User: How can a nanobody grip a surface where charged side chains sit among small hydrophobic patches? The target is a HAD superfamily hydrolase (TIGR01509 family) from Pseudomonadota.

Target: MPPELIIFDCDGVLIDSEGVASLVISRELTGMGWPMDADEAMHTFIGMSIADMVPMIEARLNRKLHDTWRPELAEKLVVALGEDSKLIPGADTLLTRVNELGIDWRVASNSSDEEMAVKFARTGLLPLTKGRTHSASSVIARGGRPKPAPDVFLAAAASAKVEPARCIVLEDSRLGVTGAVAAGMTCYGFAPHGGGEMLLDAGAKAVFSDLHEIFGVLA

Starting nanobody: QVQLQESGGGLVQPGGSLRLSCAASGFISRFGRMSWVRQAPGEGREWVSGIELFTGDTDYADSVKGRFTIARDNVKNTLYLLMDSLKSDDTAVYYCAKVHYVSRFGYDEDLISWGQGTQVTVSS

Predicted starting complex, target first:
Amino acid sequence: MPPELIIFDCDGVLIDSEGVASLVISRELTGMGWPMDADEAMHTFIGMSIADMVPMIEARLNRKLHDTWRPELAEKLVVALGEDSKLIPGADTLLTRVNELGIDWRVASNSSDEEMAVKFARTGLLPLTKGRTHSASSVIARGGRPKPAPDVFLAAAASAKVEPARCIVLEDSRLGVTGAVAAGMTCYGFAPHGGGEMLLDAGAKAVFSDLHEIFGVLA
Amino acid sequence: QVQLQESGGGLVQPGGSLRLSCAASGFISRFGRMSWVRQAPGEGREWVSGIELFTGDTDYADSVKGRFTIARDNVKNTLYLLMDSLKSDDTAVYYCAKVHYVSRFGYDEDLISWGQGTQVTVSS
Repeated sequence: MPPELIIFDCDGVLIDSEGVASLVISRELTGMGWPMDADEAMHTFIGMSIADMVPMIEARLNRKLHDTWRPELAEKLVVALGEDSKLIPGADTLLTRVNELGIDWRVASNSSDEEMAVKFARTGLLPLTKGRTHSASSVIARGGRPKPAPDVFLAAAASAKVEPARCIVLEDSRLGVTGAVAAGMTCYGFAPHGGGEMLLDAGAKAVFSDLHEIFGVLA
Repeated sequence: QVQLQESGGGLVQPGGSLRLSCAASGFISRFGRMSWVRQAPGEGREWVSGIELFTGDTDYADSVKGRFTIARDNVKNTLYLLMDSLKSDDTAVYYCAKVHYVSRFGYDEDLISWGQGTQVTVSS
């Protein structure tokens, strides 16, 4: 049976933006007296929330951060994502073709509403994604949790009035695959540059190297 | 640090209307999400409505859709909930909440600011 709903991850599936955030963080900390480049920032803070970063930064710099530091960093991130985000190759034609086939779809992301809006505006996807996005911030507001919890996927399915068993998910991350499986959904991995075994280990049914391979599983 | 203060609650008959206000003070980022959340006695908190500060997009719980309207005055930094066709089920303490910016880097409880609440009682 074909799926009634496709749920796409944002970062790493539709939008290529991973380096932008690391660069913003590295520039911020370098300007504060902790020199680092984007790769160092990514490795130093991998898996950490902004709240988790604060005590590490305070210890390293031996000073307390002002309570506006977190929201000011957030503004810098949103600006940079709006300036520098790129499409994953084929993301726009993927979504157009899904619409042409009459299959409903949503976006489910650990990104904020603001990050998704500026990424989609920058890359030209906003007309397609409007009304179809589900963010970590909206899920948290409703009492849920971000990936690897299933909540953002369940919110996407509920918005379309589709049962989880009738949904498929396309994800590029272990956290996202874990969340989709926890939601009771079939998940496919996307790993265009290798590394798909960890997605299979997390429960992906198969891994694609090209976004359009998803059409092979829709029949 | 944002501070939230609700007002406008009260006693109203079924079918009546109220307008709740939430005055926000302190540092007010133009990012994040503001919501109304309610709690009836002995119950957990129930999300009612939200607005995305950057996009202006609004959403509502099914139980209030078509009866309640969320609105914001950016000049006064005030969030409103216009409640029409009130029912006894709407009796609760109504809280204003702000979910601050949440990155794909994660989430924690420091990312939500809560007001103190205002009582709405719908009674015949």

Expert: It has to cover nonpolar surface without stranding charges away from water or a partner. All structures and outcomes here are computed rather than measured. Numbering runs sequentially along each chain, not by an antibody scheme, and each variant is compared with the baseline, the best design so far.

User: What does p.Arg33His/p.Asp110Ser, in CDR1 and CDR3, do?

Expert: Predicted binding is about level, so the baseline stays. The binder's Arg33 forms a salt bridge with target Asp113 and lies against Ser138, whereas histidine rests on target Ala141. Binder position 110 has no lasting contact either way. The salt bridge seems dispensable.

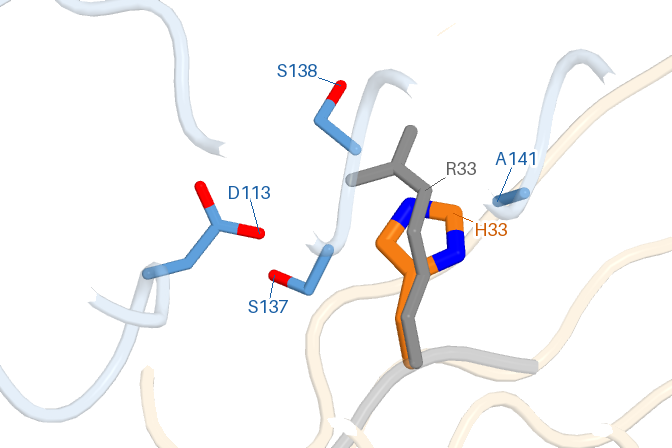
Position 33 in p.Arg33His, with the old side chain gray, the new one orange, and target Asp113, Ser137, Ser138 and Ala141 blue. These views use one predicted model apiece and draw its polar contacts as dashes; the text counts only contacts that most of the models share.

User: And p.Glu52Asn, in CDR2?

Expert: It gives a predicted gain and becomes the baseline. The binder's Glu52 holds a negative charge against target Asp113, while neutral asparagine hydrogen-bonds to that carboxylate. Replacing repulsion with a hydrogen bond probably explains the gain.

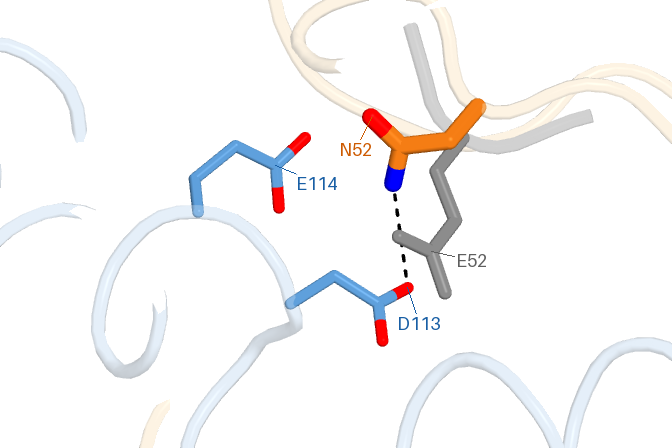
The p.Glu52Asn mutation beside target Asp113 and Glu114.

User: What about p.Asn52His at the same spot?

Expert: This variant is predicted to bind worse, so Asn52 stays. Histidine also hydrogen-bonds to target Asp113 and presses against it, and binder Tyr101 adds a hydrogen bond to target Ser112. These contacts don't explain the loss, though the ring may fit less comfortably than a small amide.

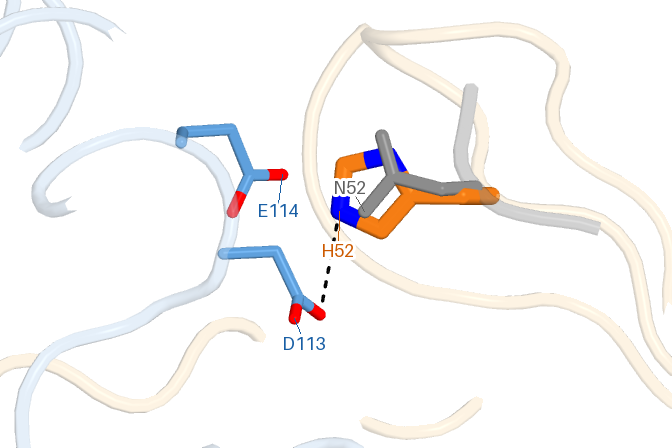
The p.Asn52His mutation with target Asp113 and Glu114.

User: Back in CDR1, how does p.Arg33Ile fare?

Expert: The predicted gain is large, and Ile33 is carried forward. Isoleucine gives up the salt bridge to target Asp113, keeps contact with Ser137 and Ser138, and adds Ala141. A compact, branched hydrocarbon probably suits these small helical residues. Merely reaching Ala141 seems insufficient, since histidine does that too.

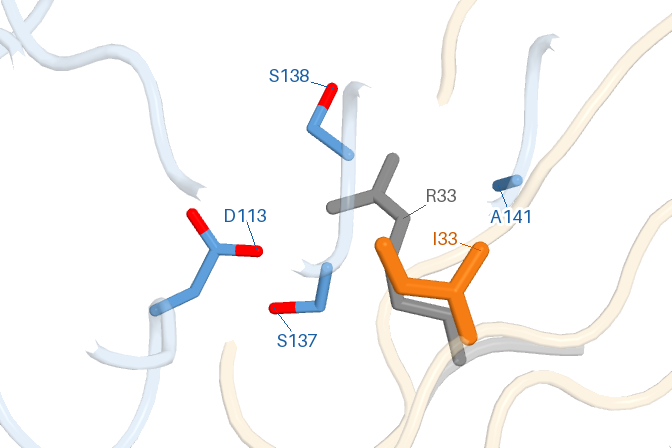
The p.Arg33Ile mutation among target Asp113, Ser137, Ser138 and Ala141.

User: What happens with p.Ile33Arg/p.Asp108Arg, in CDR1 and CDR3?

Expert: A large predicted loss follows, and neither mutation is kept. Arg33 regains the bridge to target Asp113 but leaves Ser137. Binder Asp108 only grazes target Ser49 and Ala51, while its replacement settles on Ala51. Binder Tyr101 also trades target Ala74, Val78 and its Glu115 hydrogen bond for Ala136, Ser137 and the Asn110 backbone. Removing isoleucine probably costs much, but Arg108's share is unknown.

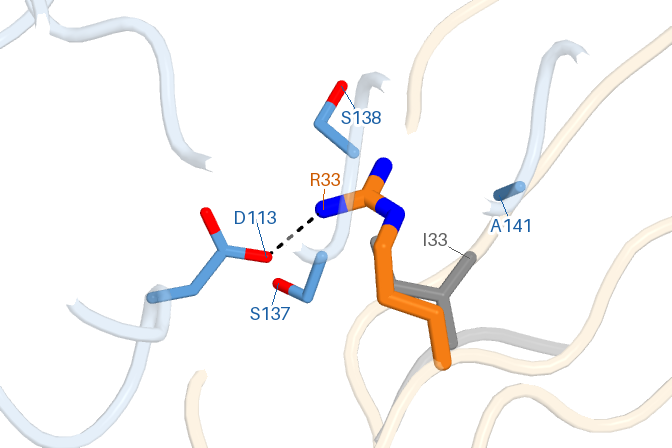
The p.Ile33Arg mutation with target Asp113, Ser137, Ser138 and Ala141.

User: And p.Glu109Asp, in CDR3?

Expert: The prediction hardly moves, and the baseline stands. Neither acid engages the target steadily, so shortening the side chain plausibly matters little, although binder Phe105 picks up target Ile50.

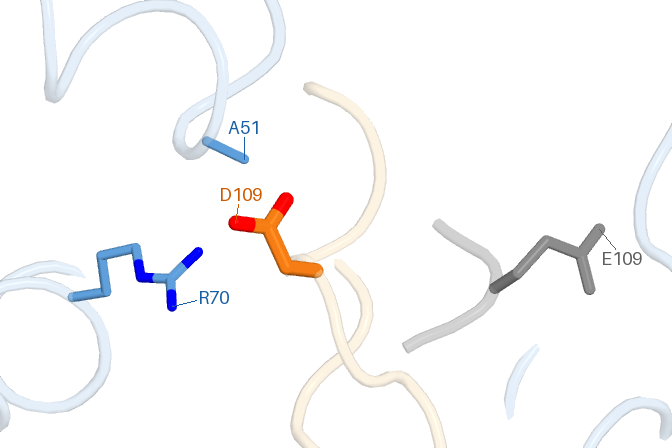
The p.Glu109Asp mutation with target Ala51 and Arg70, the old binder overlaid on the new pose.

User: What comes of p.Phe31Leu/p.Leu111Thr, in CDR1 and CDR3?

Expert: The pair is predicted to bind better, and both enter the baseline. Leu31 retains phenylalanine's contacts with target Glu75, Val78 and Glu114 and adds Ala74. Binder position 111 goes from brushing target Arg70 to brushing Ile140. Binder Phe54 gains target Val78, while binder Val102 loses its backbone hydrogen bond to target Ser112. Leucine may fit the helix more snugly, but neither mutation can be credited alone.

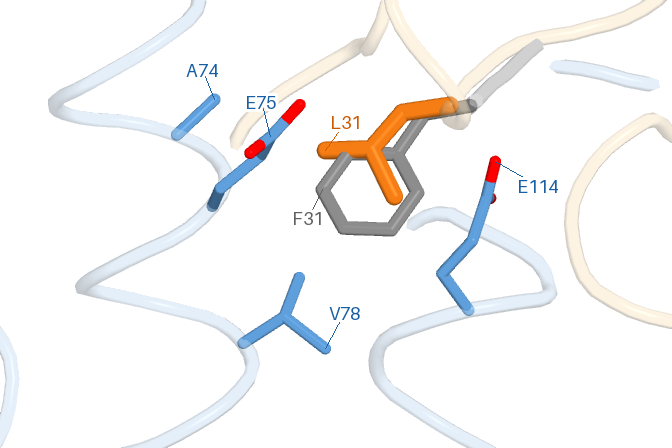
The p.Phe31Leu mutation against target Ala74, Glu75, Val78 and Glu114.

User: How about p.Leu31Ala/p.Phe105Glu, in those same loops?

Expert: That is a predicted loss, leaving the baseline in place. Ala31 sheds leucine's packing and only skims target Glu114, and binder position 105 moves from target Ala21 to Ala74. The pose shifts: binder Phe54 exchanges target Val78 and Val118 for Ala117, and binder Tyr101 exchanges target Ala74 for Ala136 and Ser137. Both mutations remove nonpolar surface, so either could be responsible.

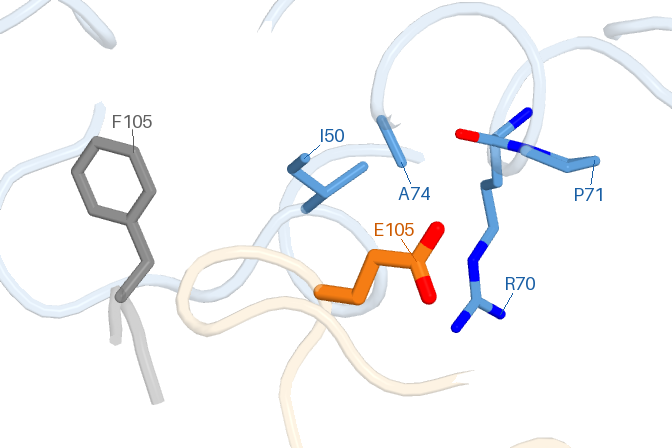
The p.Phe105Glu mutation with target Ile50, Arg70, Pro71 and Ala74, the old binder overlaid on the new pose.

User: What about p.Gly32Leu/p.Tyr101Lys, also in CDR1 and CDR3?

Expert: It is predicted to bind far worse and is dropped. In the baseline, Gly32 hydrogen-bonds through its backbone to target Glu114. Tyr101 lies against target Ala74, Val78, Ser112 and Glu115, hydrogen-bonding to the last. The variant cannot be placed reliably, so its contacts are unknown. Leucine might crowd the backbone, or lysine might poorly replace the aromatic ring.

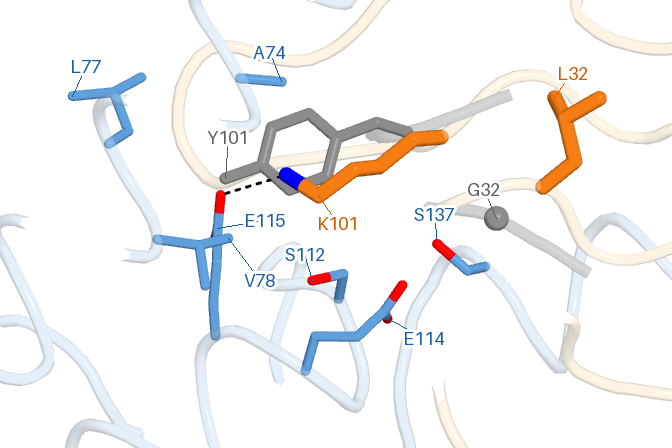
The p.Gly32Leu/p.Tyr101Lys mutations with target residues including Ala74, Val78, Glu114 and Glu115.

User: What does p.Tyr107Phe do in CDR3?

Expert: Predicted binding stays much the same, and tyrosine is retained. Tyr107 rests on target Ile140 and Pro146, whereas phenylalanine merely brushes Ser49. New contacts from binder Val99 to target Ser137 and binder Asp108 to target Ala51 may compensate.

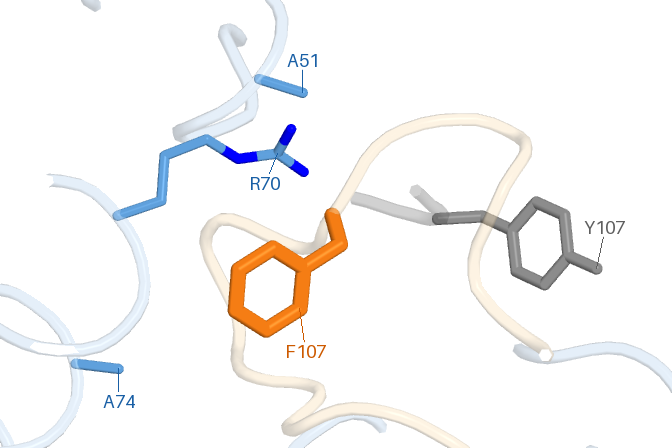
The p.Tyr107Phe mutation with target Ala51, Arg70 and Ala74, the old binder overlaid on the new pose.

User: And p.Ser35Ile, in CDR1?

Expert: A predicted loss keeps serine in the baseline. Ser35 scarcely reaches target Ala141, isoleucine sits against it, and binder Asp110 gains a salt bridge to target Arg70. The added contacts don't account for the result; perhaps the extra bulk disturbs the nanobody's own packing.

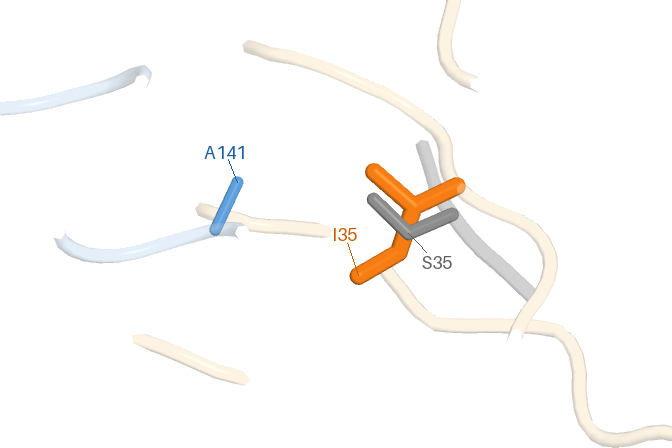
The p.Ser35Ile mutation beside target Ala141.

User: How does p.Phe54Arg/p.Phe105Ile, in CDR2 and CDR3, compare?

Expert: It is predicted to bind worse, so neither mutation survives. Arg54 keeps target Glu114 but loses Val78 and Val118, while Ile105 keeps target Ala21 and adds Ile25. Binder Arg30 gains a backbone hydrogen bond to target Glu75. Binder Tyr101 loses target Ala74, Val78 and its Glu115 hydrogen bond, turning to Ala136 and the Asn110 backbone. Poorer cover around Val78 may be the cost, though the mutations' effects cannot be separated.

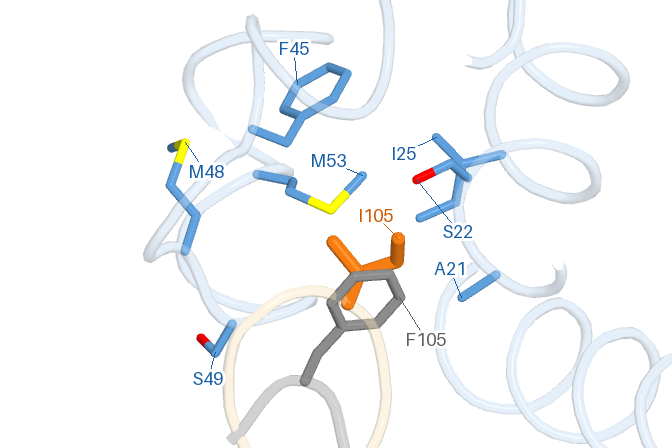
The p.Phe105Ile mutation among target residues including Ala21, Ile25, Met48 and Ser49.

User: What about p.Arg104Gln, in CDR3?

Expert: The prediction is essentially unchanged, and Arg104 remains. Arginine forms a salt bridge with target Asp11 but sits near the positive Lys119. Glutamine only grazes these, along with target Ser17, Ser111 and Glu115. Binder Val102 recovers its backbone bond to target Ser112, and binder Asp108 meets target Ala51. The lost attraction and relieved repulsion may roughly cancel.

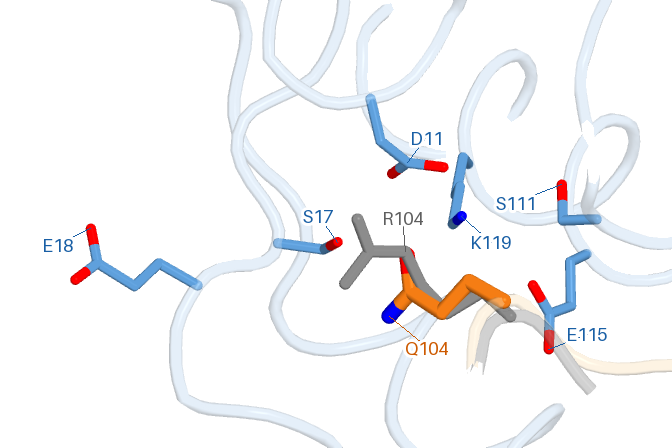
The p.Arg104Gln mutation with target Asp11, Ser17, Glu18, Ser111, Glu115 and Lys119.

User: And p.Phe54Leu, in CDR2?

Expert: It is predicted to bind about equally well, so the baseline holds. Leucine keeps target Glu114 and loses Val78 and Val118, while binder Asp108 gains target Ala51. Arg54 loses the same valines, which suggests that this alone does not explain that variant's predicted loss.

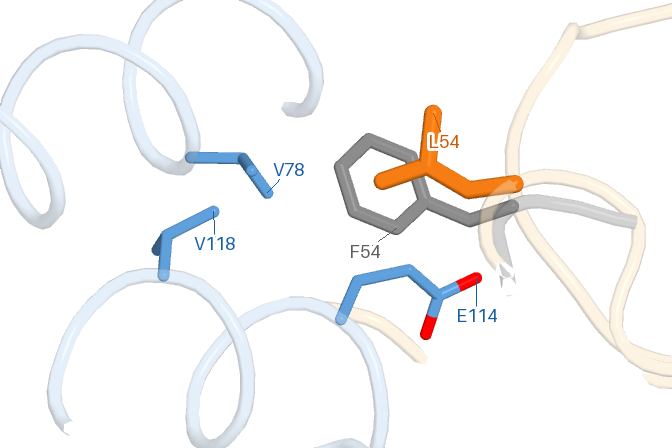
The p.Phe54Leu mutation with target Val78, Glu114 and Val118.

User: Which design comes out best overall?

Expert: The one carrying p.Phe31Leu/p.Arg33Ile/p.Glu52Asn/p.Leu111Thr, which has a confidently modelled interface and is predicted to bind far better than the start.

Final nanobody: QVQLQESGGGLVQPGGSLRLSCAASGFISRLGIMSWVRQAPGEGREWVSGINLFTGDTDYADSVKGRFTIARDNVKNTLYLLMDSLKSDDTAVYYCAKVHYVSRFGYDEDTISWGQGTQVTVSS

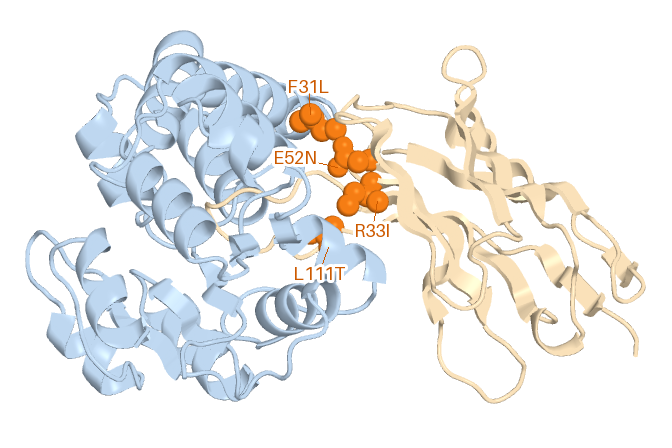
The whole final complex, with the target pale blue, the binder pale orange and side chains that differ from the start as orange spheres.

User: So what does this target want from a binder?

Expert: The predictions most clearly favor a branched aliphatic side chain at binder position 33, against target Ser137, Ser138 and Ala141, and a small neutral amide at binder position 52, near target Asp113. They also favor Leu31 on the helix bearing target Ala74 and Val78, though its evidence is shared with Thr111.

Binder Gly32 and Tyr101, which hydrogen-bond to target Glu114 and Glu115, look worth preserving, and Tyr101 leaves target Ala74 in several predicted losses. Binder Phe105 covers target Ala21 but never changes alone. Binder Trp47 and Asp59 hold target Arg142, and binder Val99 and Ile112 cover target Ile140, all untested. Binder positions 54, 104, 107 and 109 tolerate leucine, glutamine, phenylalanine and aspartate, respectively.

The predictions disfavor glutamate or histidine at binder position 52, arginine at 33, isoleucine's bulk at 35, and paired mutations that put a charge in place of an interface aromatic. At this site, they favor a well-fitted side chain over simply adding contacts or salt bridges.